Minibinder design against a lysophospholipase L1-like esterase

The target is a lysophospholipase L1-like esterase, or possibly one domain of it. The binding site is a largely helical surface near its C-terminus, bordered by a loop from near the N-terminus.

Target sequence: MFELLKEQRDIVMLGDSITARGEWNELLPSLSVANRGIGGDEVKFMKRRIDSIFLLKPKYVFIMGGTNDFRRKRSVDDVVRDYKHIIKKLHKHRINVFIQSTLYVSRESRLNDNIKILKLNNAINNYCSVSNYCRFVDLNVHMAKDRKILAKYSDDGVHLNGNGYLMWASIIYPLIKK

Starting binder, a helical protein of 63 residues: MAETFEEWLEEDLLPFFKLLSPEDQKIIREFYRKNEKEFKAKGKTYEDIFFAAFRALMKRKKQ

In silico complex, binder last:
């Protein structure tokens, strides 16, 4: 119990397999990063575990989610509602919340999900702007073209390769104040 | 097509690069200057050089 109270992390990376596969402590070794990615996770299930984040006393939470929700045929409205719940709860705990755009996919079987991904990213970008509860970071500006992730950042059209993670780290590192 | 490292930074990363401290920006530019000849001889892109510079910067921050 006492050891849990001493486990502070400056940054929590909350997400699914794309977050889970990131070697954040190698990518950002000067920062104390807790990896809270879970393979296959949906935003609705991320809601159920955000209370565990408060024990880490983070300054920042960076969130990416939604690709698995859409693979499971959830509506954009449901995913937006779940995102807003998470954002409001983290904001109430005085956490700096960054929402990283849900990455577009280039895998042929998933291309129709990009329509929902666009709508989700627009809705959450607008919510962050209006509420000031979060900041939106659009990774797709740098990592996608024609609403598809670029092949140089993904080998399977869904998950990132090493260059994808380096680009991601390069974008978010300057946003973190020590 | 960017003709210089600085043009490449401007096209892809400038908003984030400018958020780095002046010291961090200097480290990245110095890494480029020191390694430009070798990287070009090996056919490396500006992005490849930037990623190597970013890794060097991160190593200087803490290991």
């Amino acid at each position: 119990m006492f050891e849990l109270l001493k486990e502070q992390r400056d940054i929590v990376m909350l997400g699914d397999s794309i977050t889970a596969r990131g070697e954040w402590n190698e990518l950002l070794p000067s920062l104390s990063v807790a990896n809270r990615g879970i393979g296959g996770d949906e935003v609705k299930f991320m809601k159920r575990r955000i209370d565990s984040i408060f024990l880490l006393k983070p300054k920042y939470v960076f969130i990416m989610g939604g690709t698995n929700d859409f693979r499971r045929k959830r509506s954009v409205d449901d995913v937006v509602r779940d995102y807003k719940h998470i954002i409001k709860k983290l904001h109430k705990h005085r956490i700096n919340v960054f929402i990283q755009s849900t990455l577009y996919v280039s895998r042929e079987s998933r291309l129709n999900d990009n329509i929902k991904i666009l709508k989700l990213n627009n809705a959450i970008n607008n919510y962050c702007s209006v509420s000031n509860y979060c900041r939106f970071v659009d990774l797709n500006v740098h990592m996608a073209k024609d609403r598809k992730i670029l092949a140089k950042y993904s080998d399977d059209g869904v998950h990132l390769n090493g260059n994808g993670y380096l680009m991601w780290a390069s974008i978010i590192y300057p946003l973190i104040k020590k | 097509m960017a003709e210089t490292f600085e043009e490449w930074l401007e096209e892809d990363l400038l908003p984030f690069f400018k958020l780095l401290s002046p010291e961090d920006q200097k480290i990245i530019r110095e890494f480029y200057r020191k390694n430009e000849k070798e990287f070009k001889a090996k056919g490396k892109t500006y992005e490849d050089i930037f990623f190597a510079a970013f890794r060097a910067l991160m190593k200087r921050k803490k290991q």

All structures and changes in binding described here are computed, not measured. Each mutant is built on the best design so far, called the template, and compared with it. Mutations are always in the binder.

The first mutant combines F16M and K62A. Phe16, in binder helix 2, rests on the target's His142, Ile171 and Leu175, while Lys62, at the end of helix 4, grazes Pro29 and Ser30. The pair gives a far worse predicted binder and is dropped. Met16 touches the target's Ser170 and Ile171, and Ala62 sits against Pro29. These modest shifts do not explain so large a loss, and neither mutation can be singled out.

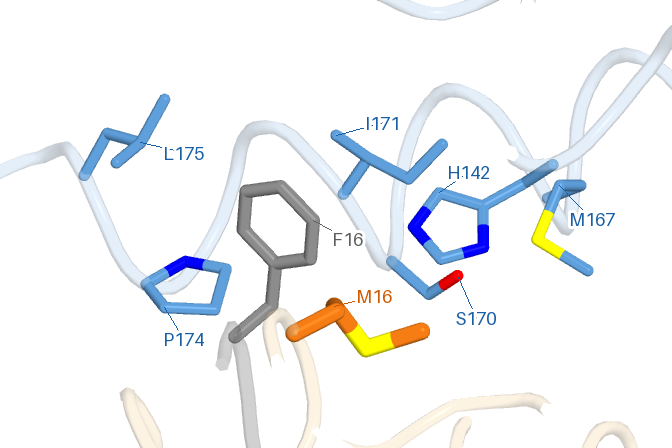
F16M beside the target's His142, Ile171 and Leu175, with the old side chain gray, the new one orange and target residues blue. These views use one predicted model apiece and draw its polar contacts as dashes; the text counts only contacts that most of the models share.

Next come F54E and K62V. Phe54, in binder helix 4, lies against the target's Ala169, Ser170 and Tyr173, and Lys62 is peripheral. The modelled interaction loses much of its strength, and the template stays. No reliable pose emerges. Burying a carboxylate in place of an aromatic ring is a plausible cause, though Val62 may contribute.

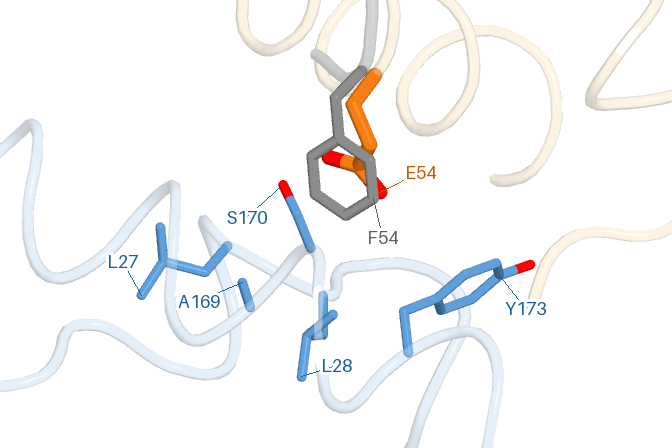
F54E laid onto the earlier design's pose, near the target's Ala169, Ser170 and Tyr173.

L20Y changes a binder loop residue that leans on the target's Tyr173 and Pro174. This mutant is predicted to bind better and becomes the template. Tyr20 keeps that packing and adds a hydrogen bond to the target's Ser170 backbone, while the binder's Asp24 gains one to Tyr173. Tyrosine probably suits the spot because its ring covers nonpolar surface while its hydroxyl reaches a polar partner.

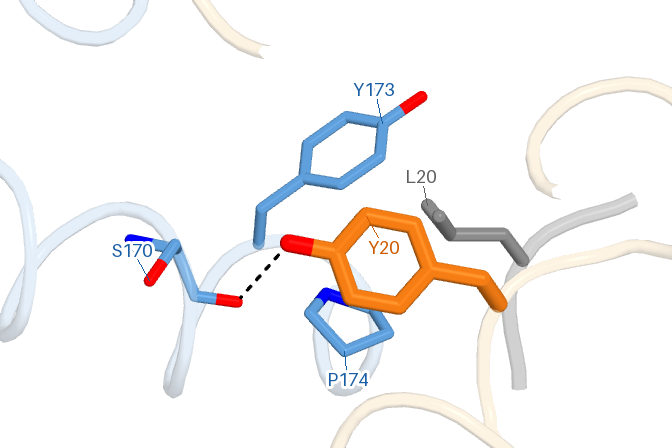
L20Y with the target's Ser170, Tyr173 and Pro174.

F50L replaces a helix 4 ring that sits on the target's Ser170. The result is a worse predicted binder, which is not kept. Leu50 makes no lasting contact. The binder's Glu47 picks up the target's Met167, but Asp12 loses its backbone hydrogen bond to His142, and Leu13 leaves Met167. The shorter side chain seems to unsettle the neighboring helix as well as its own contact.

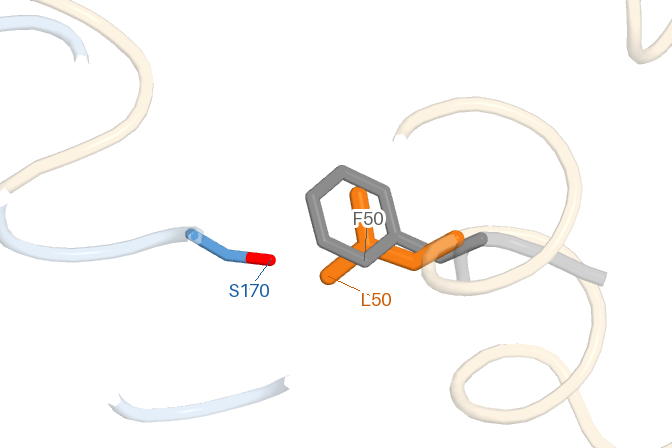
F50L beside the target's Ser170.

E47K, F54M, K61E and K62L all fall in helix 4. Glu47 forms a salt bridge with the target's Lys152 and a hydrogen bond with Tyr153. Phe54 covers Ala169, Ser170 and Tyr173, Lys61 brushes Ser30 and Tyr173, and Lys62 touches Pro29. The computed interaction weakens greatly, and the mutant is discarded. It has no dependable pose. Placing a lysine opposite Lys152 and removing the ring at 54 are both suspects, but their effects cannot be separated.

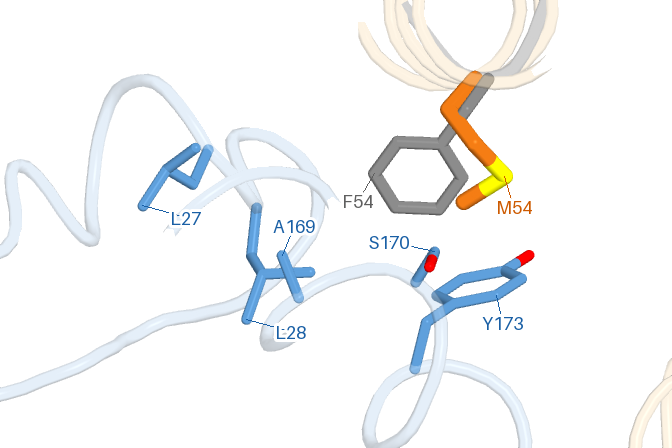
F54M laid onto the earlier design's pose, near the target's Ala169, Ser170 and Tyr173.

L19V shortens a helix 2 residue that touches the target's Pro174. The mutant is predicted to bind about as well as the template, which remains. Val19 still reaches Pro174, so a smaller nonpolar group appears sufficient.

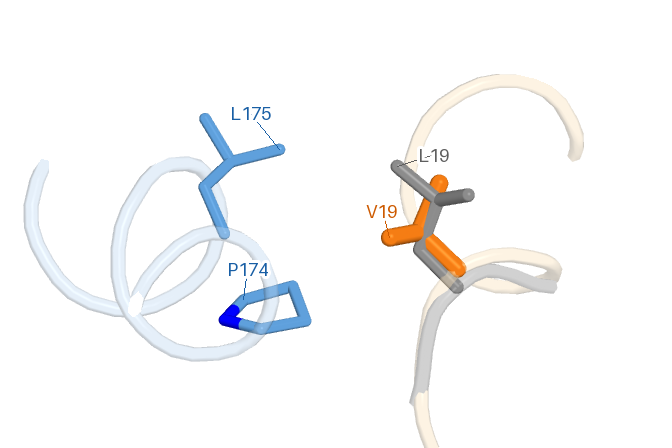
L19V beside the target's Pro174 and Leu175.

A2P, F16M, L19A and F51L are made together. Ala2 has no regular target contact, Phe16 rests on His142 and Ile171, Leu19 on Pro174, and Phe51, in helix 4, on Asn163, Leu166 and Met167. Predicted binding hardly changes, and none is carried forward. Pro2 stays clear of the target, Met16 keeps only Ile171, Ala19 keeps Pro174, and Leu51 keeps Leu166 and Met167. The binder's Asp12 loses its bond to His142, Leu13 loses Met167, and Glu47 no longer packs against Tyr153. A new salt bridge from the binder's Asp48 to Lys152 may compensate.

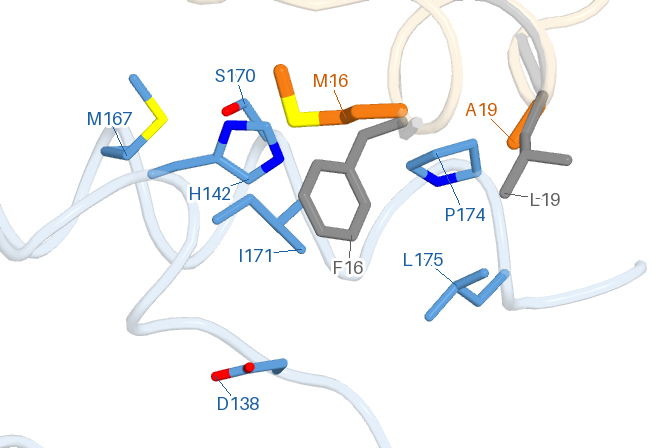
F16M and L19A near the target's His142, Ile171, Pro174 and Leu175.

Y20L and F51A alter the tyrosine bonded to the target's Ser170 and the ring lying over Asn163, Leu166 and Met167. The modelled interaction is far weaker, leaving the template in place. No pose can be trusted. Since this mutant is simply the starting design with F51A, alanine is probably too small at 51, although giving up Tyr20 should cost something too.

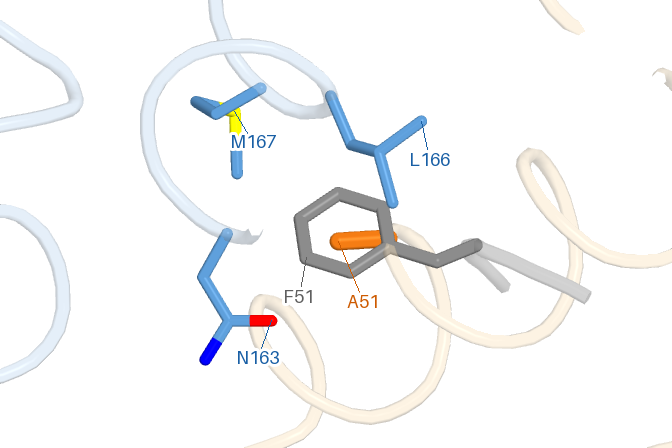
F51A with the target's Asn163, Leu166 and Met167.

R55Q removes a charge from a helix 4 residue that lies against the target's Leu166. The mutant is expected to bind much as the template does and is not adopted. Gln55 keeps the contact, suggesting that it depends on the side chain's carbon stem more than its charge.

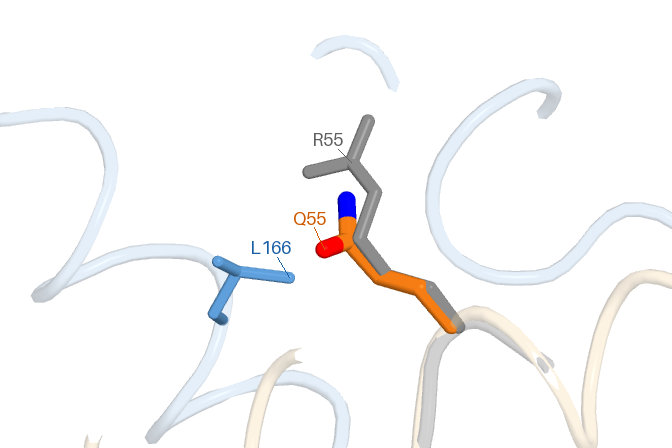
R55Q beside the target's Leu166.

F16W enlarges the ring on the target's His142 and Ile171. There is no real change in predicted binding, so Phe16 stays. Trp16 keeps those contacts, reaches the target's Val137 and forms a hydrogen bond to His142. There appears to be room here, but the added contacts bring no evident benefit.

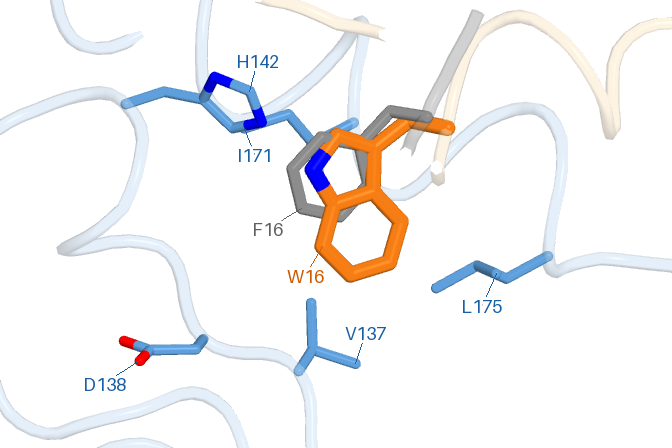
F16W among the target's Val137, His142 and Ile171.

L14G and K62A change a binder loop residue with no lasting target contact and the lysine on the target's Pro29. The computed interaction gains strength, and this mutant becomes the template. Gly14 makes no steady contact either, and Ala62 stays on Pro29, so the contacts do not explain the gain. Glycine might ease the turn between helices, but neither mutation is tested alone.

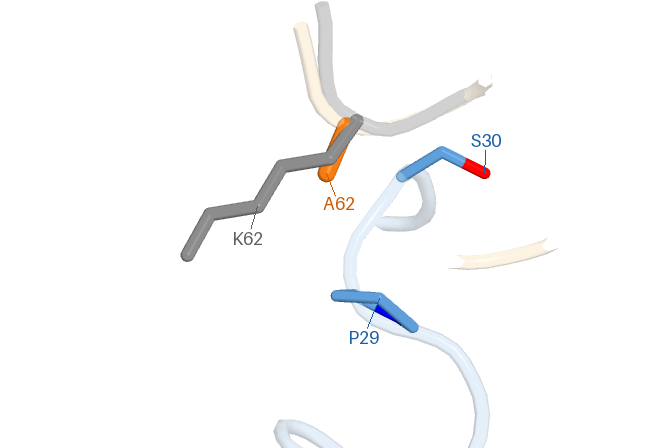
K62A near the target's Pro29 and Ser30.

Y20I comes paired with L57Y. Tyr20 bonds to the target's Ser170 and covers Tyr173 and Pro174, while Leu57, in helix 4, only skims Tyr173. The mutant is predicted to bind far worse than the template and is dropped. Its placement on the target is uncertain. Isoleucine cannot supply the tyrosine's hydrogen bond, and Tyr57 may crowd the area; either could matter.

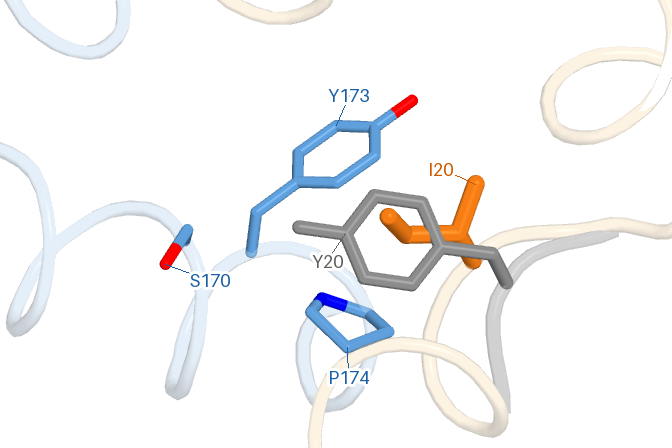
Y20I laid onto the earlier design's pose, near the target's Ser170, Tyr173 and Pro174.

The next mutant carries A2P, E3D, D12S and F16M. Ala2 and Glu3 lie off the interface, Asp12 in helix 1 makes a backbone hydrogen bond to the target's His142, and Phe16 touches His142 and Ile171. Together they give a better predicted binder, the new template. Pro2 and Asp3 remain clear, Ser12 keeps the bond, and Met16 lies on Ile171 and Leu175. The binder's Trp8 takes over from Leu13 on Met167, and Glu47 now packs against Lys152. This repacking may help, but F16M has now accompanied a loss, a tie and a gain, so it cannot claim the credit.

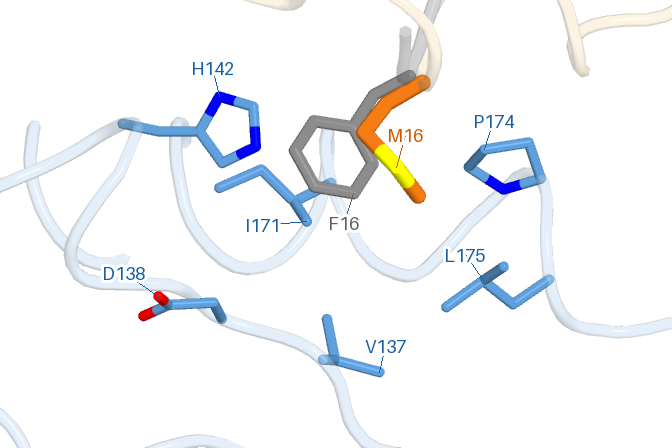
F16M near the target's His142, Ile171 and Leu175.

F54K, on its own, replaces the ring over the target's Ala169, Ser170 and Tyr173. The modelled interaction weakens sharply, and Phe54 is retained. No credible pose remains. Glutamate, methionine and lysine here all accompany large losses, so the likely need is for a broad nonpolar ring, beyond simply avoiding charge.

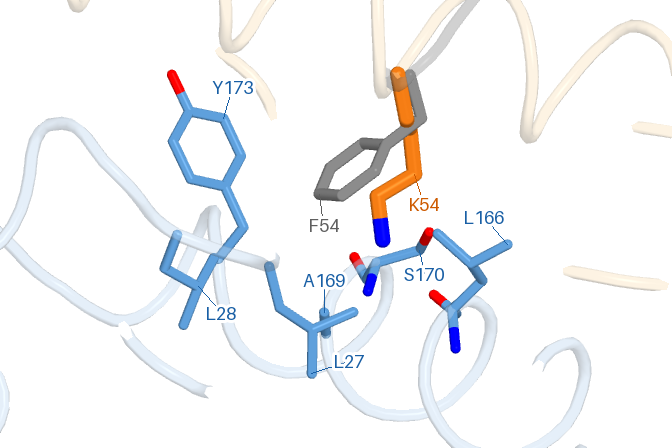
F54K laid onto the earlier design's pose, near the target's Ala169, Ser170 and Tyr173.

E47D shortens the acid that engages the target's Lys152 and Tyr153. The mutant is predicted to bind about as well as the template, which keeps Glu47. Asp47 preserves the salt bridge but loses Tyr153, which the binder's Phe51 now touches, and Leu13 meets the target's Ser170. The charge pair seems to matter more than the hydrogen bond.

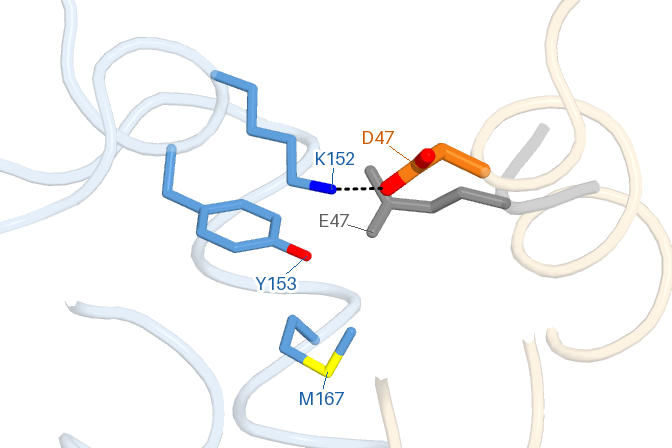
E47D with the target's Lys152, Tyr153 and Met167.

Y32D and K42Q change helix 3 residues that have no regular contact with the target. Predicted binding is essentially unchanged, and the template stands. Neither new residue engages the target, which probably explains the indifference.

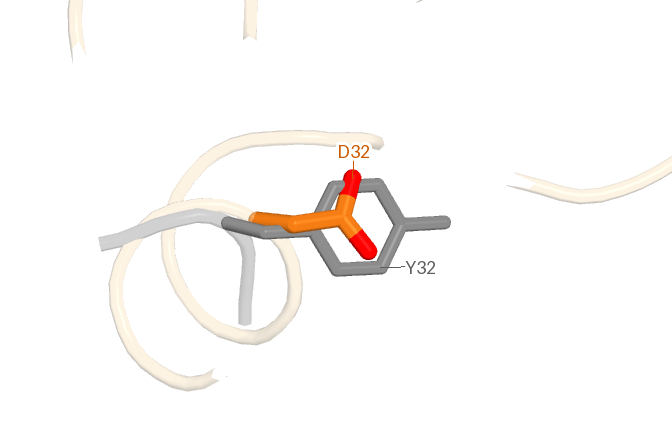
Y32D, with no target residue close enough to be drawn.

The best design carries A2P, E3D, D12S, L14G, F16M, L20Y and K62A. It is predicted to bind far better than the starting design, and its interface is modelled with confidence.

Final sequence: MPDTFEEWLEESLGPMFKLYSPEDQKIIREFYRKNEKEFKAKGKTYEDIFFAAFRALMKRKAQ

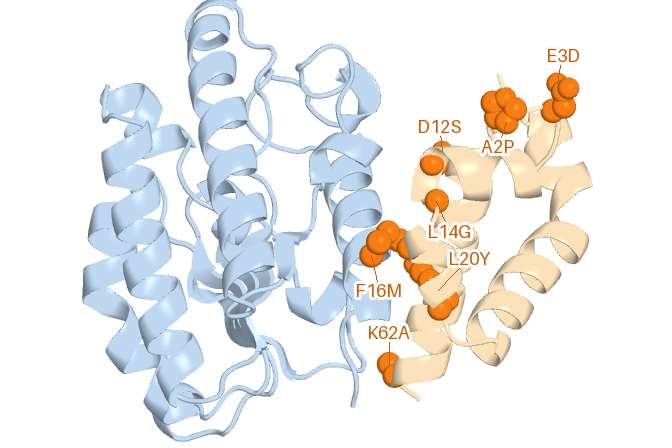
The final complex, with the target pale blue, the binder pale orange and side chains that differ from the start as orange spheres.

The predictions favor a binder that covers the target's surface from Asn163 to Leu175 with large nonpolar side chains. Phe54 belongs over Ala169, Ser170 and Tyr173, and Phe50 on Ser170. Position 51 needs bulk against Leu166 and Met167, with leucine tolerated in one combination. Tyr20, the only gain traced to a single mutation, packs on Tyr173 and Pro174 while bonding to the Ser170 backbone. An acid of either length suits position 47, opposite the target's Lys152.

The models allow more freedom elsewhere. Position 16 can hold phenylalanine, tryptophan or, in some combinations, methionine against the target's Ile171. Position 19 accepts a smaller nonpolar residue, and 55 needs no charge. They argue against charge at 54 and against shrinking 50 or cutting 51 to alanine. Less certainly, because these mutations never appear alone, they disfavor methionine at 54, isoleucine at 20 and a positive charge at 47.